Designing a nanobody against a Mesorhizobium nucleotidyltransferase domain

The starting design is a 124-residue nanobody that the prediction cannot place reliably on its target, a nucleotidyltransferase domain-containing protein from Mesorhizobium sp.

Target: MKSRSLLQAAGVFEMIFACRVAGICSDWYVFGSVARGAQLPSDIDILCIVQKPGDVSAVYRASEVHLLRAPIHLRILSVENEASLNFIKRCSAVPLL

Starting design: QVQLQESGGGLVQAGGSLKLSCTASGLYFSNYIMGWFRQIARKKREFVASILGGGGSTNYLDSVKGRFIISRDDAKNTLYLQMNSLKPEDTAVYYCAAAEYTTRLGLVENYDYWGQGTQVTVSS

The predicted pose of the binder on its target:
Amino acid sequence: MKSRSLLQAAGVFEMIFACRVAGICSDWYVFGSVARGAQLPSDIDILCIVQKPGDVSAVYRASEVHLLRAPIHLRILSVENEASLNFIKRCSAVPLL
Amino acid sequence: QVQLQESGGGLVQAGGSLKLSCTASGLYFSNYIMGWFRQIARKKREFVASILGGGGSTNYLDSVKGRFIISRDDAKNTLYLQMNSLKPEDTAVYYCAAAEYTTRLGLVENYDYWGQGTQVTVSS
Repeated sequence: MKSRSLLQAAGVFEMIFACRVAGICSDWYVFGSVARGAQLPSDIDILCIVQKPGDVSAVYRASEVHLLRAPIHLRILSVENEASLNFIKRCSAVPLL
Repeated sequence: QVQLQESGGGLVQAGGSLKLSCTASGLYFSNYIMGWFRQIARKKREFVASILGGGGSTNYLDSVKGRFIISRDDAKNTLYLQMNSLKPEDTAVYYCAAAEYTTRLGLVENYDYWGQGTQVTVSS
């Protein structure tokens, strides 16, 4: 799938691995035009779901150097807020890894 | 349950000042990006200012830079907007908004929780 090559080139998987090395329990998704198969998107929409609300800032800190390298639109939500917001379903987000 | 409540709006003459407040409950305030948006009559809400949690960086709409100061007091779960040198074009309903995290701080759709709004009217 072309989306995986695009995500790899943008450093998305490096960003995910940095969070996992930091010990953050997180689930990752792509949404927006890349999830719909866009060939040349202007940005890459990524969602991270964390188990603990305190990990929201931890994900941001582990991600920030990667966010400088590519036009990544990152949203981070706690599991509790995702349950209330239903963002994954509303945006047809697709799991990564 | 998250609640945001704005206060401090009112009528002021051009060149005057107002300070808006927004109190928050039902969330860990320091984990949230907080923003101010405004809606001029019959237009879409526009970004005014945002502030990251934990005394983080601020961002402003270009037309308010140097006149408006966003701040927060995490111990009081309160967001502020100090508005100075007010102009008639600043007349709007001002909204407080919150999101856990987004890299796109100026987009209305990235904020998940909203207050009811407070009217600011600047007379010439």

Every structure and binding effect here is computed, and none is measured. Residues are numbered sequentially along each chain, without an antibody numbering scheme. Each candidate mutates the reference, the best binder so far, and is compared with it.

1. Problem: Binder residues Tyr32 in CDR1 and Arg104 in CDR3 have no defined partners. Do Y32H and R104N help or harm predicted binding? Solution: They harm it. The candidate also lacks a reliable placement, so contacts cannot explain the difference. The starting design remains the reference.

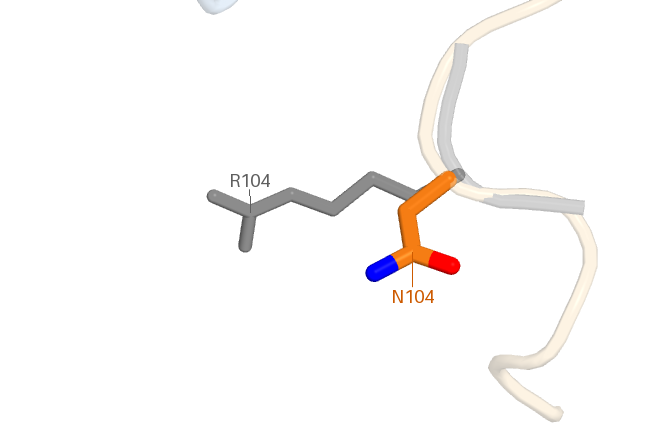
R104N, with the old binder overlaid on the new pose and the old side chain gray, the new one orange and no target residue (blue in the close-ups) near enough to draw. Dashes in these pictures mark polar contacts in a single prediction; only those that persist from model to model count as bonds in the text.

2. Problem: The binder's Ala99 and Thr103, both in CDR3, likewise have no assignable contacts. Are A99V and T103S bad news for predicted binding? Solution: No, very good news, and both are kept. The binder now docks convincingly. Val99 grazes target Arg75, while Ser103 hydrogen-bonds to the backbone of target Ile72 and Leu74, including a main-chain pairing with Leu74. A small hydroxyl side chain may suit this strand edge, though either mutation could be responsible.

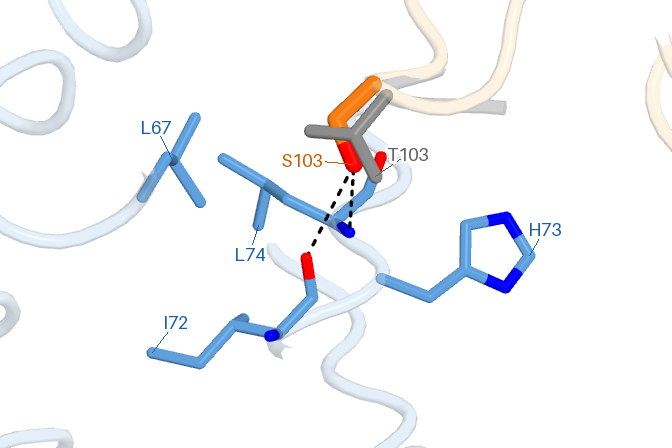
T103S beside target Leu67, Ile72, His73 and Leu74.

3. Problem: In CDR3, Thr102 hydrogen-bonds to target His73, and Ser103 holds the target backbone. Suppose T102D and S103D are present. Is a poorer binder predicted? Solution: Yes, a far poorer one, with no dependable docking. Two adjacent negative charges may be hard to accommodate against a strand's carbonyl oxygens.

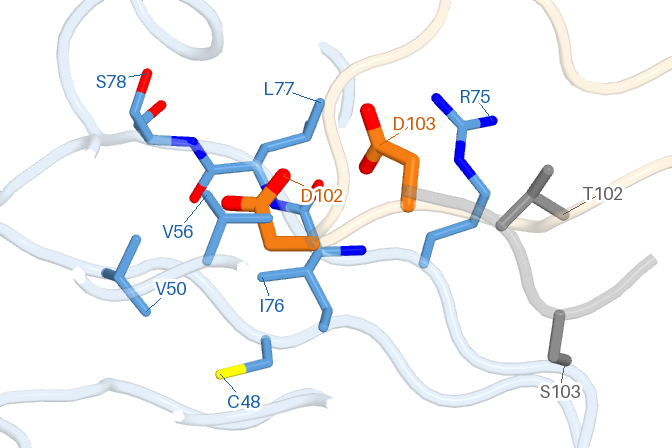
T102D and S103D overlaid on the reference pose, with target Val56 and Arg75 through Ser78.

4. Problem: The binder's Glu100 lies against target Leu77 and hydrogen-bonds to Ser78 and Asn81. Its Arg104 forms a salt bridge with target Asp43 and rests on His73. Should E100H and R104F raise or lower binding relative to the reference? Solution: They are expected to lower it sharply. No clear complex emerges, perhaps because rings cannot replace the polar bonds of these flexible, charged side chains.

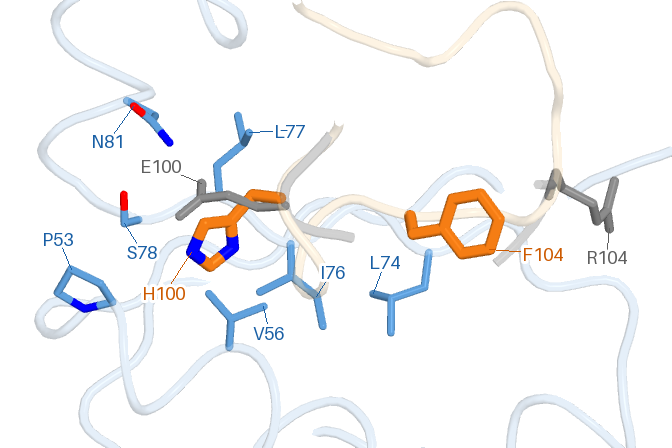
E100H and R104F overlaid on the reference pose, with target residues including Leu77, Ser78 and Asn81.

5. Problem: Binder Ser103 bonds to the target's strand edge, while Asp112, later in CDR3, pairs with target Arg75 and contacts Leu85. How do S103N and D112E affect the modelled bound state? Solution: It is greatly destabilised, and the placement becomes uncertain. Both side chains grow, which may upset closely spaced bonds even though the charges are unchanged.

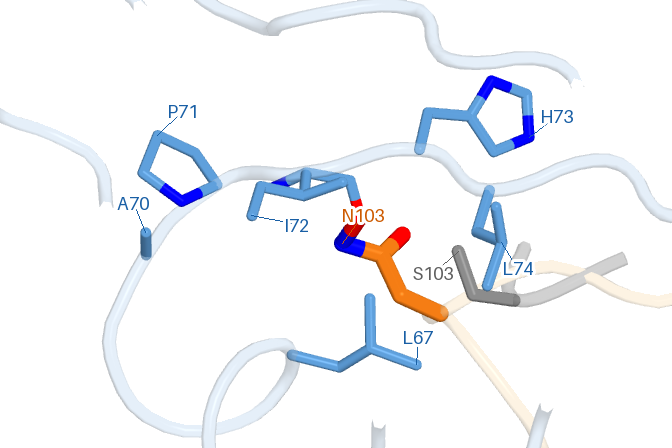
S103N near target Leu67 and Ala70 through Leu74.

6. Problem: The binder's Tyr101 nestles against target Tyr60, Leu74 and Ile76, pairing backbones with Ile76. Its Asp112 bridges to target Arg75. Do Y101G and D112G help or harm predicted binding? Solution: They harm it badly. Gly101 keeps the pairing and bonds through its backbone to target Arg75, but the ring contacts, the salt bridge and binder Glu100's hydrogen bonds vanish. New contacts from binder Asn31, Leu52 and Ser103 apparently cannot compensate.

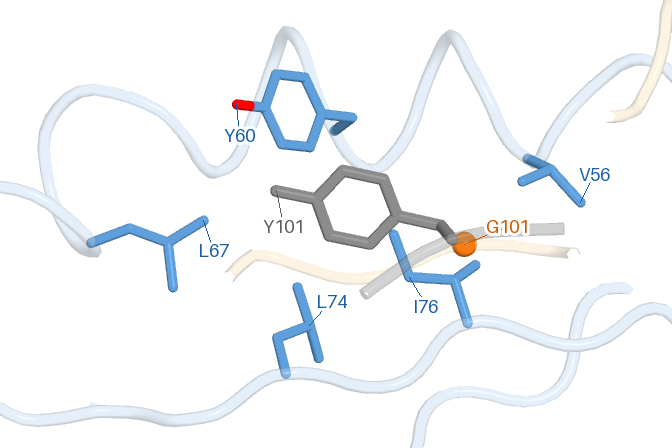
Y101G with target Val56, Tyr60, Leu67, Leu74 and Ile76.

7. Problem: Asn31 in CDR1 brushes target Pro53 and Gly54, and Asn110 in CDR3 hydrogen-bonds to target His73. Are N31Y and N110E bad news for predicted binding? Solution: No, good news, and this becomes the reference. Tyr31 lies against target Pro53 and Gly54, a plausible seat for a flat ring. Glu110 bonds to and rests on target His73, adding a backbone hydrogen bond to Arg75, although binder Thr102 loses its His73 bond. Either mutation may supply the gain.

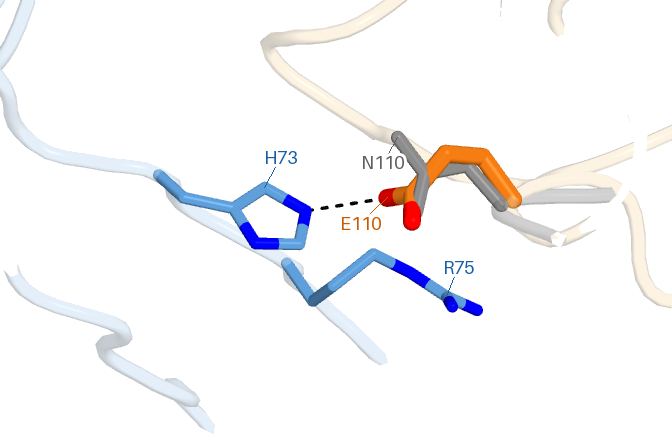
N110E with target His73 and Arg75.

8. Problem: The binder's Gly53 and Ser57, in CDR2, make no lasting target contact. Suppose G53W and S57R are present. Is a poorer binder predicted? Solution: No, a better one, and both carry forward. Trp53 covers target Ser57 and Tyr60, while Arg57 hydrogen-bonds to that same tyrosine. Together, the longer side chains probably help by reaching a helix their predecessors could not.

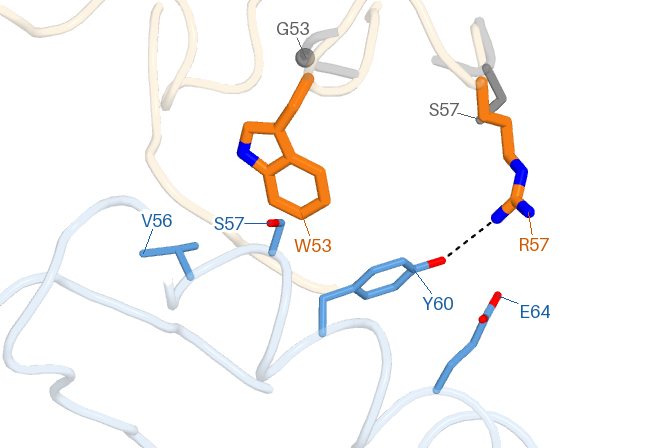
G53W and S57R with target Val56, Ser57, Tyr60 and Glu64.

9. Problem: Tyr28 in CDR1 only skims target Glu80. Should Y28T raise or lower binding relative to the reference? Solution: It is expected to raise it, and the mutation stays. Thr28 has no persistent partner on the target, so the contacts leave this gain unexplained.

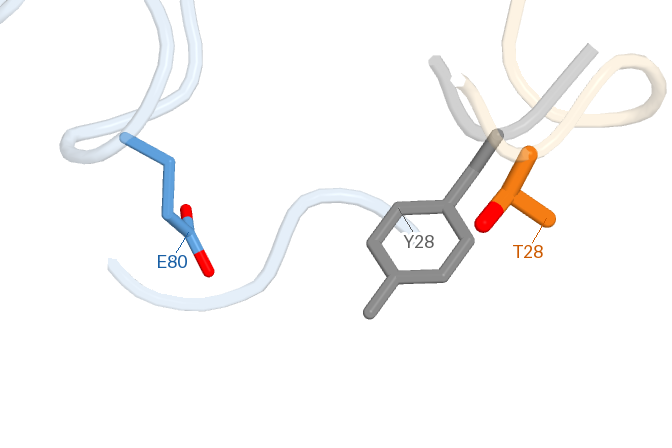
Y28T near target Glu80.

10. Problem: Binder Asp112 still pairs with target Arg75 and contacts Leu85. How does D112G alone affect the modelled bound state? Solution: It is destabilised. Gly112 loses both contacts, and binder Tyr101 loses a backbone bond to target Arg75. Binder Glu110 takes over the salt bridge, but this seems an incomplete substitute for a short acid at 112.

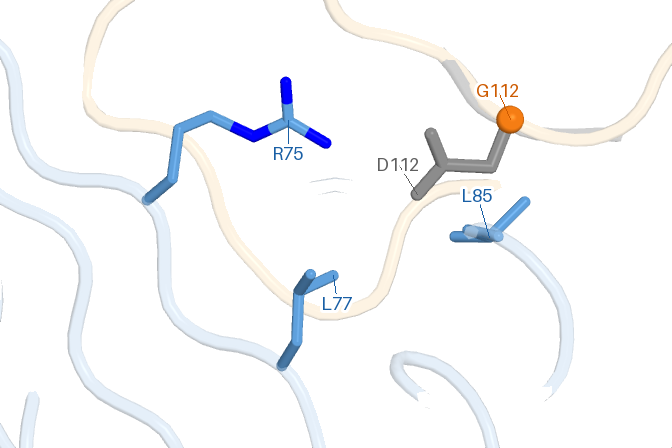
D112G with target Arg75, Leu77 and Leu85.

11. Problem: The binder's Tyr31 rests on target Pro53 and Gly54, and its Ser103 fits against target Leu74 while bonding to the backbone. Do Y31W and S103Y help or harm predicted binding? Solution: They harm it severely, leaving no credible docking. A ring may crowd the space serine occupies, though the tryptophan could also contribute.

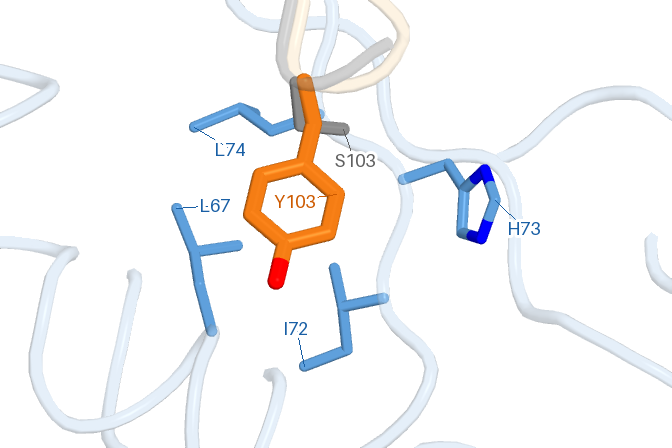
S103Y with target Leu67, Ile72, His73 and Leu74.

12. Problem: Tyr113, at the end of CDR3, hydrogen-bonds to target Asn81. Is Y113R bad news for predicted binding? Solution: No, neither good nor bad, so the reference stands. Arg113 keeps that bond and adds one to target Ser84. Another long hydrogen-bond donor apparently serves about as well.

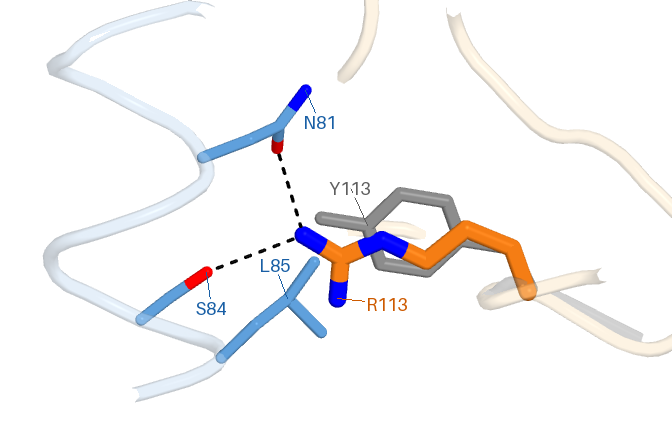
Y113R with target Asn81, Ser84 and Leu85.

13. Problem: Binder Ser103 grips the backbone of target Ile72 and Leu74, and binder Tyr113 bonds to target Asn81. Suppose S103D and Y113R are present. Is a poorer binder predicted? Solution: Yes, a much poorer one, which cannot be placed reliably. Since Y113R alone changes little, Asp103 is the likely cause. Its carboxylate cannot donate a hydrogen bond to a backbone carbonyl as serine's hydroxyl can.

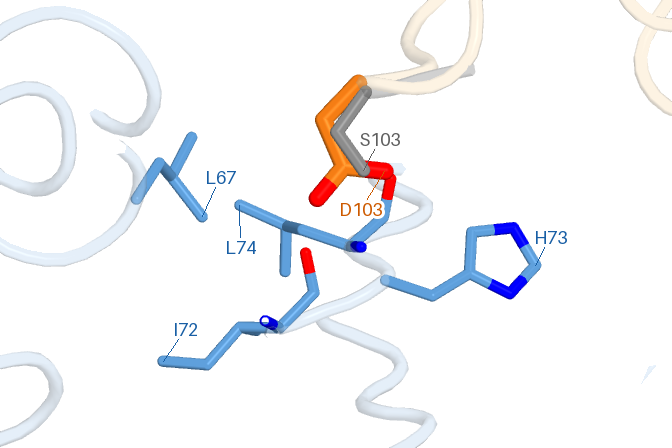
S103D overlaid on the reference pose, with target Leu67 and Ile72 through Leu74.

14. Problem: The binder's Arg104 engages target Asp43 and His73, while its Tyr113 reaches target Asn81. Should R104H and Y113T raise or lower binding relative to the reference? Solution: They are expected to lower it steeply. His104 still touches target His73 but loses the salt bridge, and Thr113 makes no steady contact. Binder Glu100 and Tyr101 each lose a contact too. Both replacements may be too short.

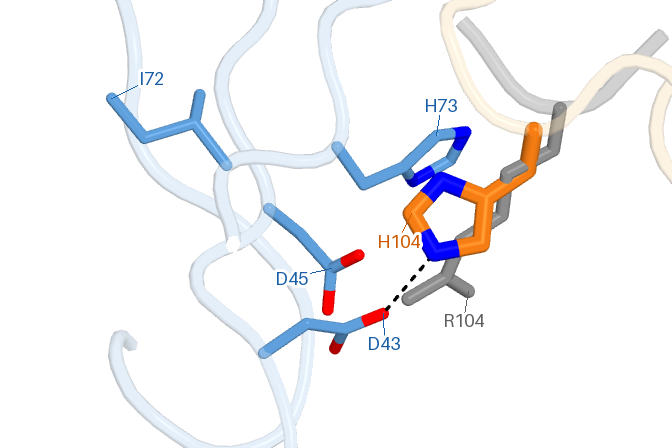
R104H with target Asp43, Asp45, Ile72 and His73.

15. Problem: Binder Val99 lightly touches target Arg75, and binder Tyr101 sits among target Tyr60, Leu74 and Ile76. How do V99A and Y101R affect the modelled bound state? Solution: It is strongly destabilised, with no trustworthy arrangement. Arginine probably suits this hydrophobic patch poorly, but restoring the original alanine may matter as well.

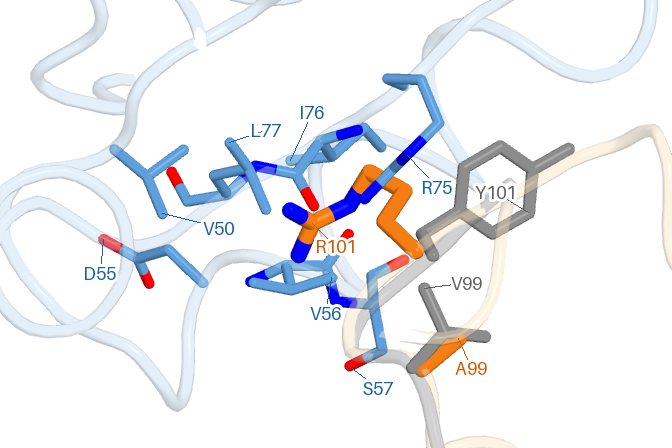
V99A and Y101R overlaid on the reference pose, with target residues including Val56, Arg75, Ile76 and Leu77.

16. Problem: Binder Tyr101 covers that same patch, and its neighbour Thr102 grazes target His73, Leu74 and Arg75. Do Y101S and T102V help or harm predicted binding? Solution: They harm it greatly. Ser101 still pairs with and touches target Ile76, and Val102 leans on target Arg75. Binder Arg104 gains a bond to target His73, while binder Tyr113 loses its bond to target Asn81. The missing ring is a plausible cause, though this pair does not isolate it.

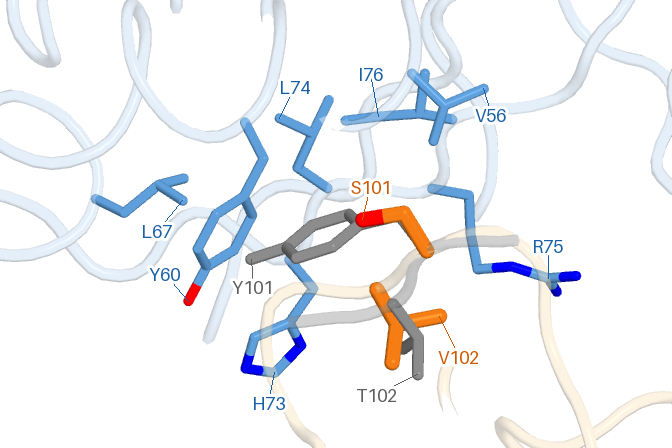
Y101S and T102V with target Tyr60, Leu67 and His73 through Ile76.

The best design is candidate 9, carrying Y28T, N31Y, G53W, S57R, A99V, T103S and N110E. It has a confidently modelled interface and is predicted to bind far better than the start.

Final design: QVQLQESGGGLVQAGGSLKLSCTASGLTFSYYIMGWFRQIARKKREFVASILWGGGRTNYLDSVKGRFIISRDDAKNTLYLQMNSLKPEDTAVYYCAAVEYTSRLGLVEEYDYWGQGTQVTVSS

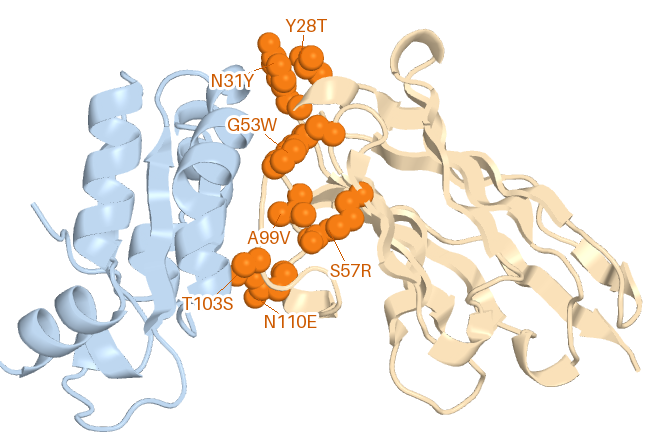
The final complex, with the target pale blue, the binder pale orange and side chains that differ from the start as orange spheres.

The predictions favor a CDR3 laid along the target strand around Ile72 to Ser78. On the binder, they favor a small hydroxyl at 103 for the strand edge, an aromatic ring at 101 for the hydrophobic patch, and Glu100 for target Ser78 and Asn81. Binder Arg104 and Asp112 complement target Asp43 and Arg75, Glu110 meets target His73, and either tyrosine or arginine at 113 reaches target Asn81. Outside CDR3, binder Tyr31 and Trp53 cover the target helix from Pro53 to Tyr60, and binder Tyr32 bonds to target Asn81.

The predictions most clearly disfavor aspartate at binder position 103 and removal of the acid at 112. Larger residues at 103, loss of the ring at 101 and replacement of Arg104 also look unfavorable, though that evidence comes from paired mutations.